Engineer: The target is a winged helix DNA-binding domain-containing protein from Actinomycetota: MTTEPTGSSTGDAAEHHPRHTLDEVIHSPVRLSVVAALSGVEKADFKTLRDTIELSDPTLSKQLTVLEAAGYVEISKERSGRRARTWVRLTGAGRAALGAHLDALRAIADLRLPPTSPPGA

The starting nanobody, numbered sequentially along its chain, is: QVQLQESGGGLVQAGGSLRLSCTTSGFTRPPYAMSWFRQAPGEEREFVGAIYLITDYTDYADSVKGRFTISRDNAKNTFYLQMNSLKTEDTAVYYCAAGAPDDDDDVTEEGYSYWGQGTQVTVSS

Predicted complex (target, then binder):
């Protein structure tokens, strides 16, 4: 005798469409560009990052504030004599989140519709 | 609950100085910018200046450059507008505003989400 203690059969893997695993923080053209640029380096200064992704200071500042609040970037300020530099690095959590987000995008792009039936009607 | 409270407004003679304060509370996440705006009777609200907190850079409207300075005191959760060489044209209600990093705002300066009640500055000739 088998009861149904496992809930509904195999379909119980929940809503499985890959869009539900997208990261809303990273799913922004600007924030995706920021985290992707950072993923290729140990750290970047604010001006280099700004110029590379072609943002204004207010826009990059806003986007970094969102990413920092999510734990995806770390901001450090360095003062050496007259110079003040703002450094940005992708955290381990940010790097993992970027990878998972890209996997979700790939899964969305790869999803196929089931075959149309009946094809010869 | 985010609150912004301006203080320090008043009556001052042309050529004089005044310092406005904006005390903040209730932020669960830091804003990306703190800004001052002003509005004279019958006119549209006008940008005065901002400090962008990631870099601590300040920016000012051309009409106030060299006369006004924005600073902050993190220990007091307070932002300041130091106004020097005041002119009668500077007469207005001054508002402190914060650009909070929420998901619904555009990345423009018009995305300031939090505003104080305003403080009156009157510059007499």
């Amino acid at each position: 005798m088998t009861t149904e203690p496992t809930g509904s059969s195999t379909g119980d893997a929940a809503e499985h469409h890959p869009r539900h695993t997208l990261d809303e923080v990273i799913h922004s053209p600007v924030r995706l560009s920021v985290v992707a640029a950072l993923s290729g380096v140990e750290k970047a200064d604010f001006k280099t990052l700004r110029d590379t992704i072609e943002l204004s200071d207010p826009t990059l500042s806003k986007q970094l504030t969102v990413l920092e609040a999510a734990g995806y970037v770390e901001i450090s300020k360095e003062r050496s004599g007259r110079r003040a530099r703002t450094w940005v690095r992708l955290t381990g959590a940010g790097r993992a989140a970027l990878g998972a987000h890209l996997d979700a995008l790939r899964a969305i792009a790869d999803l196929r519709l089931p075959p149309t039936s009946p094809p010869g009607a | 609950q985010v609150q912004l409270q301006e203080s320090g407004g008043g009556l001052v003679q042309a050529g004089g100085s005044l310092r406005l304060s904006c005390t903040t509370s209730g932020f669960t996440r830091p804003p990306y910018a703190m800004s001052w705006f002003r509005q004279a009777p019958g006119e549209e609200r006008e940008f005065v200046g901002a400090i962008y907190l990631i870099t601590d850079y300040t920016d000012y409207a051309d009409s106030v450059k060299g006369r006004f300075t924005i600073s902050r005191d993190n220990a007091k959760n307070t932002f300041y507008l130091q106004m020097n060489s005041l002119k009668t044209e500077d007469t207005a209600v001054y508002y402190c505003a914060a650009g909070a990093p929420d998901d619904d705002d555009d990345v423009t300066e018009e995305g300031y989400s939090y505003w104080g009640q305003g403080t009156q500055v009157t510059v007499s000739s």

Analyst: All structures and effects here come from computer prediction, not measurement, so real binding may differ.

Engineer: The first design makes I54L and D56N in the binder's CDR2. I54 rests against the target's F46, S61, L64 and I75 and has a backbone hydrogen bond to K77, while D56 forms a salt bridge with that lysine. What happens?

Analyst: It is predicted to bind far worse, with no reliable placement on the target. Leucine branches differently and asparagine has no charge, so poorer fit, the missing salt bridge or both could be responsible.

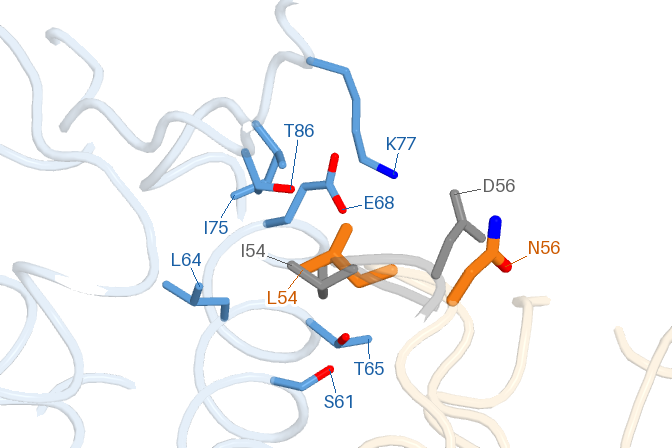
I54L and D56N near the target's S61, L64, I75 and K77, with old side chains gray, new ones orange and target residues blue. The close-ups each come from a single predicted structure, whose polar contacts are dashed; the description keeps to bonds found in a majority of the models.

Engineer: What about Y32E in CDR1 with D102N, D105G and D106E in CDR3? Y32 lies against the target's K62 and T65. D102 and D105 graze K62, and D106 makes a backbone hydrogen bond to it.

Analyst: A much weaker binder is expected, and its position is uncertain. Losing an aromatic ring may hurt, as may rearranging the acids around the lysine, but these mutations cannot be judged separately here.

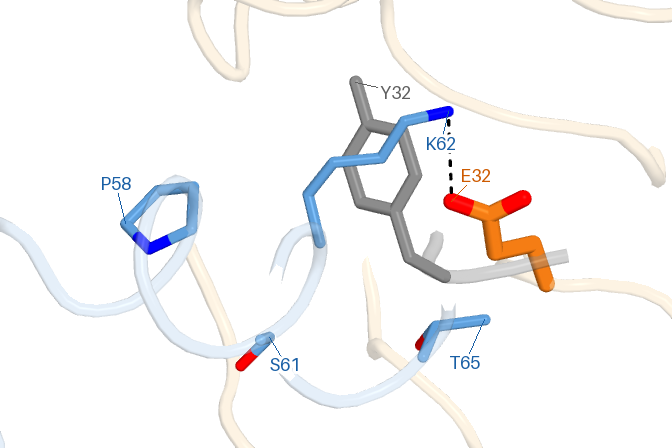
Y32E beside the target's K62 and T65.

Engineer: Suppose D56V is paired with D105Y, replacing the salt bridge partner of the target's K77 and a light contact with its K62.

Analyst: That design is predicted to bind much worse and has no dependable bound structure. Both mutations remove a negative charge near a lysine, which plausibly weakens the attraction.

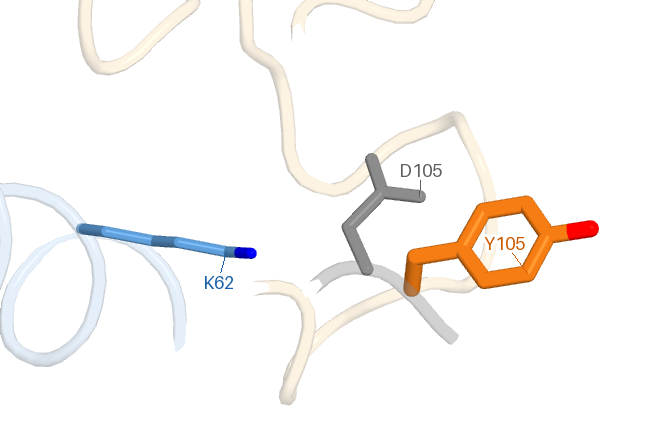
D105Y laid onto the earlier design's pose, near the target's K62.

Engineer: And D106Y alone? The aspartate has that backbone hydrogen bond to the target's K62.

Analyst: This is expected to be a far weaker binder. The new contacts are unclear. A backbone bond need not depend on the side chain, so the trouble may be tyrosine's bulk or the lost charge.

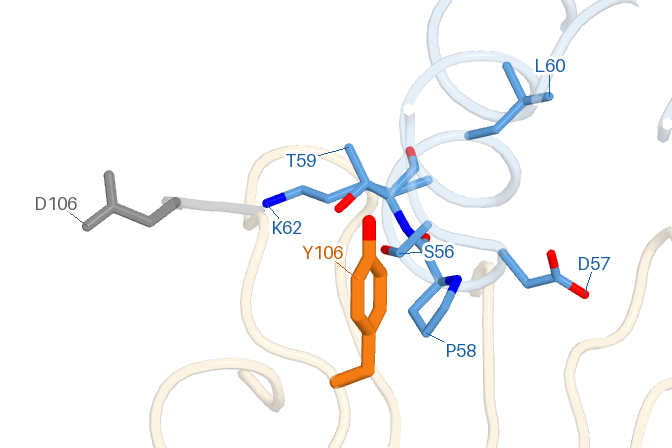
D106Y laid onto the earlier design's pose, by the target's P58, T59 and K62.

Engineer: Next come R29Y, Y32N, I54V and D56S. On the target, R29 touches A69, Y32 meets K62 and T65, I54 sits among F46, L64 and I75, and D56 pairs with K77.

Analyst: Together they give a design predicted to bind far worse, without a trustworthy placement. Smaller side chains at 32 and 54 probably sacrifice packing, and serine cannot form a salt bridge, though no single mutation can be blamed.

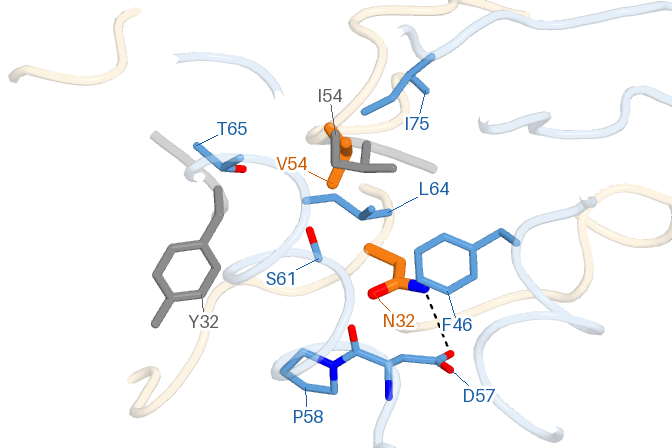
I54V and Y32N with the target's F46, L64, T65 and I75.

Engineer: How do Y52I, T55W, P101N and V107S fare? Y52 contacts the target's P58, T55 its F46 and T86, P101 its T65 and V66, and V107 its K62.

Analyst: The expectation is a much weaker binder, and no clear complex emerges. Tryptophan may be too large for position 55, while the other mutations give up aromatic or nonpolar surface along the target's helix.

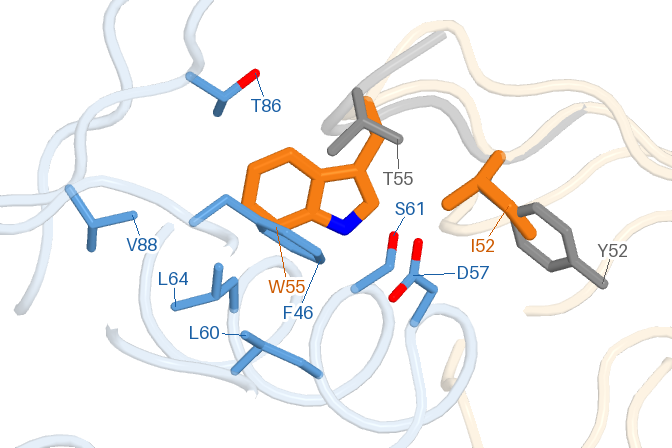
T55W and Y52I laid onto the earlier design's pose, near the target's F46, D57, S61 and T86.

Engineer: What does D102S do by itself? That aspartate only brushes the target's K62.

Analyst: The design is predicted to bind worse, though the drop is smaller than the earlier ones. Its contacts cannot be assigned with confidence. Charges attract without close packing, which may explain why such a light contact matters.

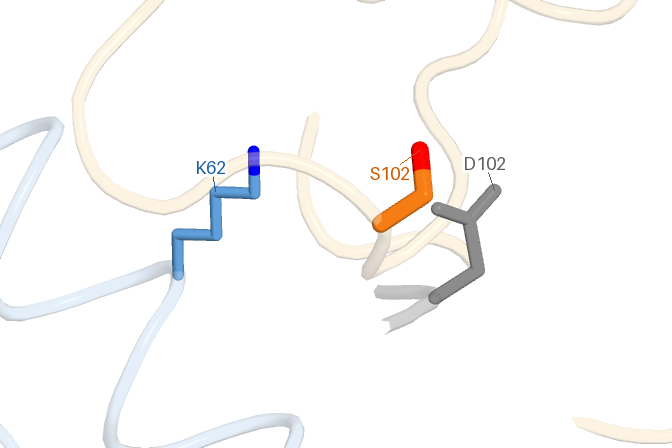
D102S near the target's K62.

Engineer: Then take Y32Q alone, replacing the ring that lies on the target's K62 and T65.

Analyst: It is predicted to bind far worse, with no settled position on the target. A flexible, polar glutamine probably cannot replace the ring's broad, flat surface. The starting sequence is still the working design.

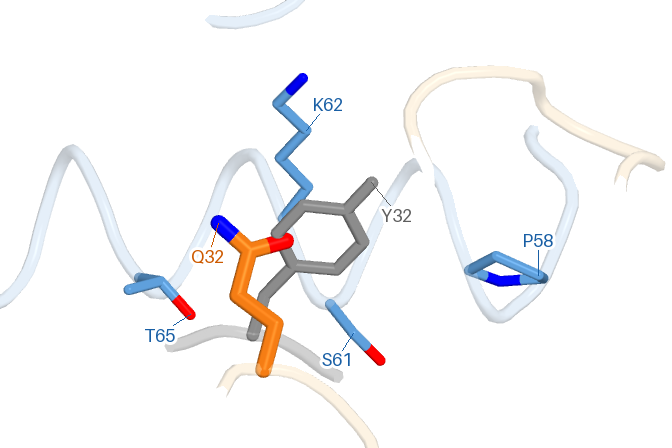
Y32Q with the target's P58, S61, K62 and T65.

Engineer: Now consider R29S and Y32F. The arginine leans on the target's A69, and the tyrosine on its K62 and T65.

Analyst: This one is expected to be a stronger binder and becomes the working design. F32 keeps both contacts, while S29 makes no lasting contact. The ring apparently suffices without its hydroxyl, but the gain could come from either mutation.

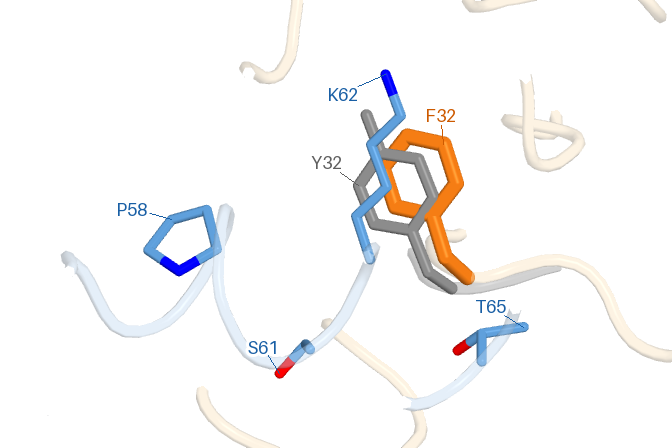
Y32F beside the target's K62 and T65.

Engineer: On that background, what about P31L in CDR1? The proline just grazes the target's T65.

Analyst: The design is predicted to bind better, so L31 is carried forward. Leucine is equally marginal against T65, so the contacts do not explain the gain. Removing proline's backbone constraint might let the loop settle more favorably.

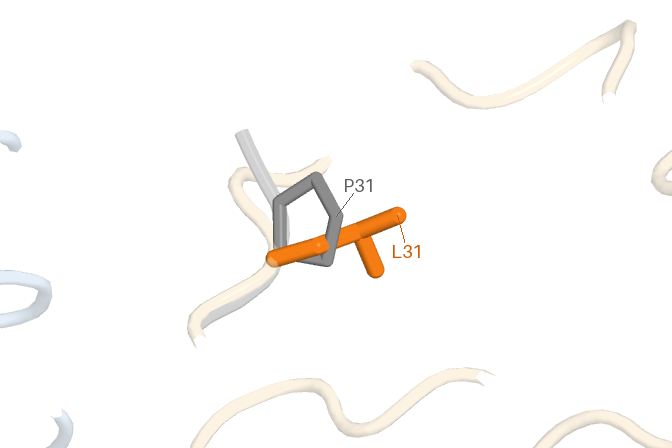
P31L, with no target residue close enough to be drawn.

Engineer: What happens with I54T alone? Isoleucine packs against the target's F46, S61, L64 and I75, with a backbone hydrogen bond to K77.

Analyst: It is expected to be a much weaker binder, so I54 stays. Threonine hydrogen bonds to S61 and still touches I75, but the contacts with F46, L64 and K77 disappear. This largely hydrophobic patch seems to need nonpolar bulk that a new hydrogen bond cannot replace.

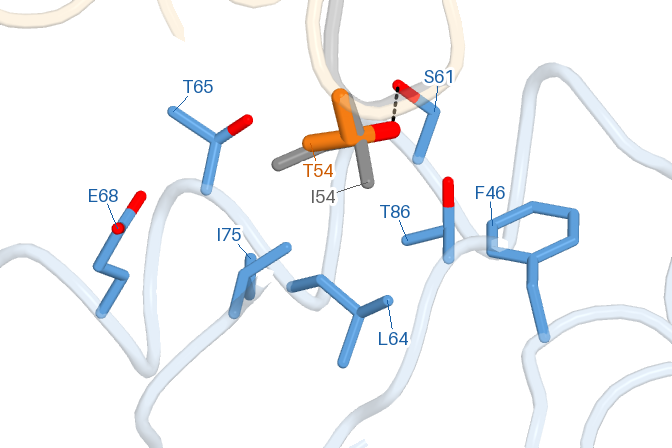
I54T among the target's F46, S61, L64 and I75.

Engineer: Another design combines T55S with G99A, E110S and S113G in CDR3. T55 touches the target's F46 and T86, and the others have no consistent contact.

Analyst: It is predicted to bind better, and all four mutations enter the working design. S55 keeps F46, loses T86 and gains a hydrogen bond to the target's S61. That bond may help, although the CDR3 mutations, still without stable contacts, could contribute through loop shape.

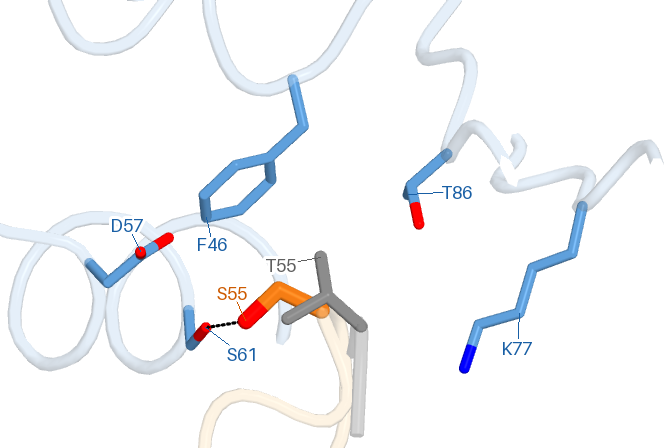
T55S near the target's F46, S61 and T86.

Engineer: What about S55T with Y57E? S55 has those contacts with F46 and S61, and the binder's Y57 rests on the target's D57 and P58.

Analyst: A weaker binder is expected, so neither is kept. T55 regains T86 but loses the S61 bond, and E57 has no persistent contact. Elsewhere, the binder's F32 picks up the target's S61, while its L53 loses a backbone hydrogen bond to K77. Putting an acid in place of a ring near the target's D57 is plausibly unfavorable, but either mutation could carry the cost.

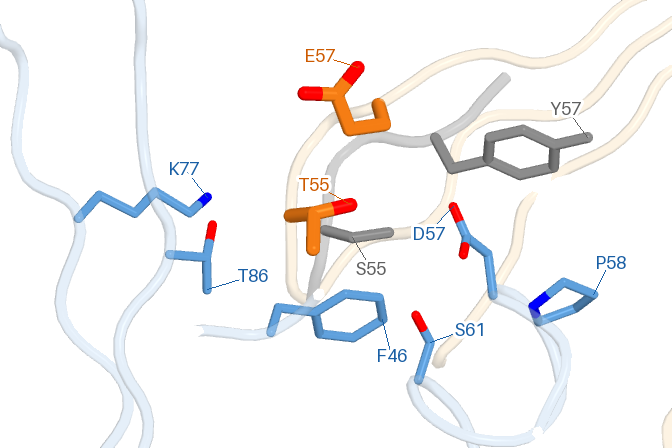
S55T and Y57E with the target's F46, D57, P58, S61 and T86.

Engineer: Consider F32Y, D106E, G111S and Y112F. F32 lies on the target's K62 and T65, D106 has its backbone bond to K62, and the other two make no regular contact.

Analyst: This is predicted to bind about as well, and the working design is unchanged. Y32 and E106 preserve those contacts, and S111 and F112 add none. Either ring at 32 and either acid at 106 seem acceptable in this combination.

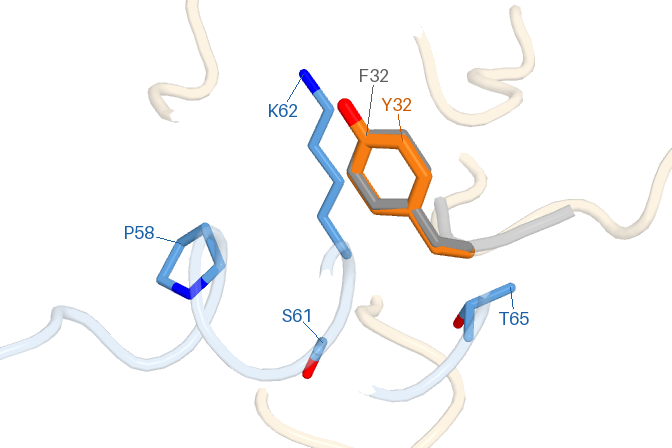
F32Y beside the target's K62 and T65.

Engineer: And D104N in CDR3? That aspartate also has a backbone hydrogen bond to the target's K62.

Analyst: It is expected to be a similarly strong binder, and the mutation is not adopted. N104 retains the backbone bond, suggesting that this position does not need its charge.

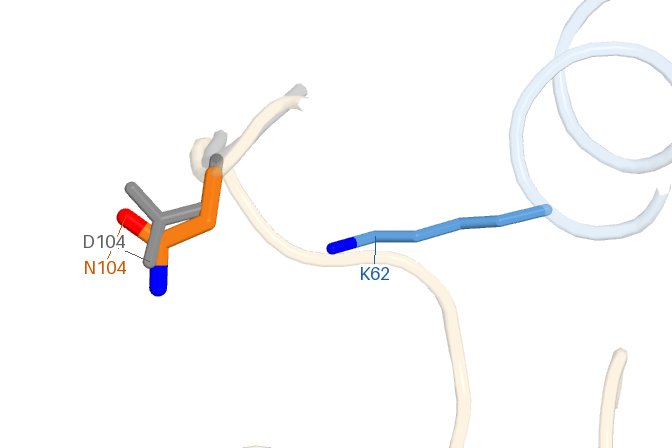
D104N near the target's K62.

Engineer: Which design comes out best overall?

Analyst: The one carrying R29S, P31L, Y32F, T55S, G99A, E110S and S113G, which is predicted to bind far better than the start and has a confidently modelled interface: QVQLQESGGGLVQAGGSLRLSCTTSGFTSPLFAMSWFRQAPGEEREFVGAIYLISDYTDYADSVKGRFTISRDNAKNTFYLQMNSLKTEDTAVYYCAAAAPDDDDDVTESGYGYWGQGTQVTVSS

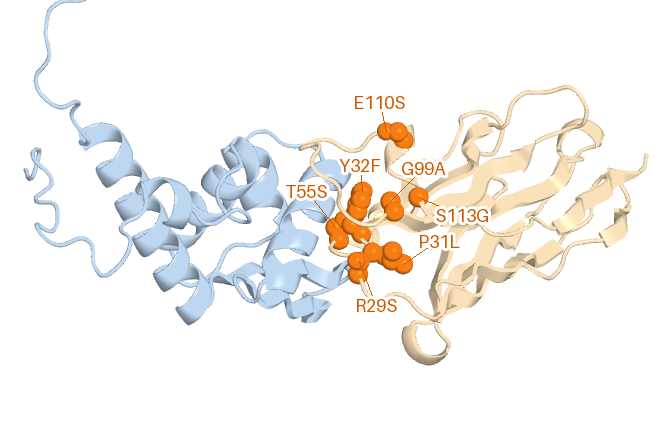
The whole final complex, with the target pale blue, the binder pale orange and side chains that differ from the start as orange spheres.

Engineer: So what does this target want from a binder?

Analyst: In CDR2, the predictions favor isoleucine at 54 against the target's F46, L64 and I75. Around it, the best design has a small serine at 55 bonding to the target's S61, an acid at 56 pairing with its K77, and tyrosines at 52 and 57 over its P58, though the evidence for these comes only from combined mutations.

Along the target's helix, they favor an aromatic ring at binder position 32, which shares K62 and T65 with the binder's P101. They also favor acids at 102, which forms a salt bridge with K62 in the final complex, and at 106, while 104 tolerates a neutral amide. Position 31 does better with leucine than proline despite little contact.

The clearest things to avoid, by these predictions, are a polar threonine at 54, glutamine in place of the ring at 32, an uncharged serine at 102 and a bulky tyrosine at 106.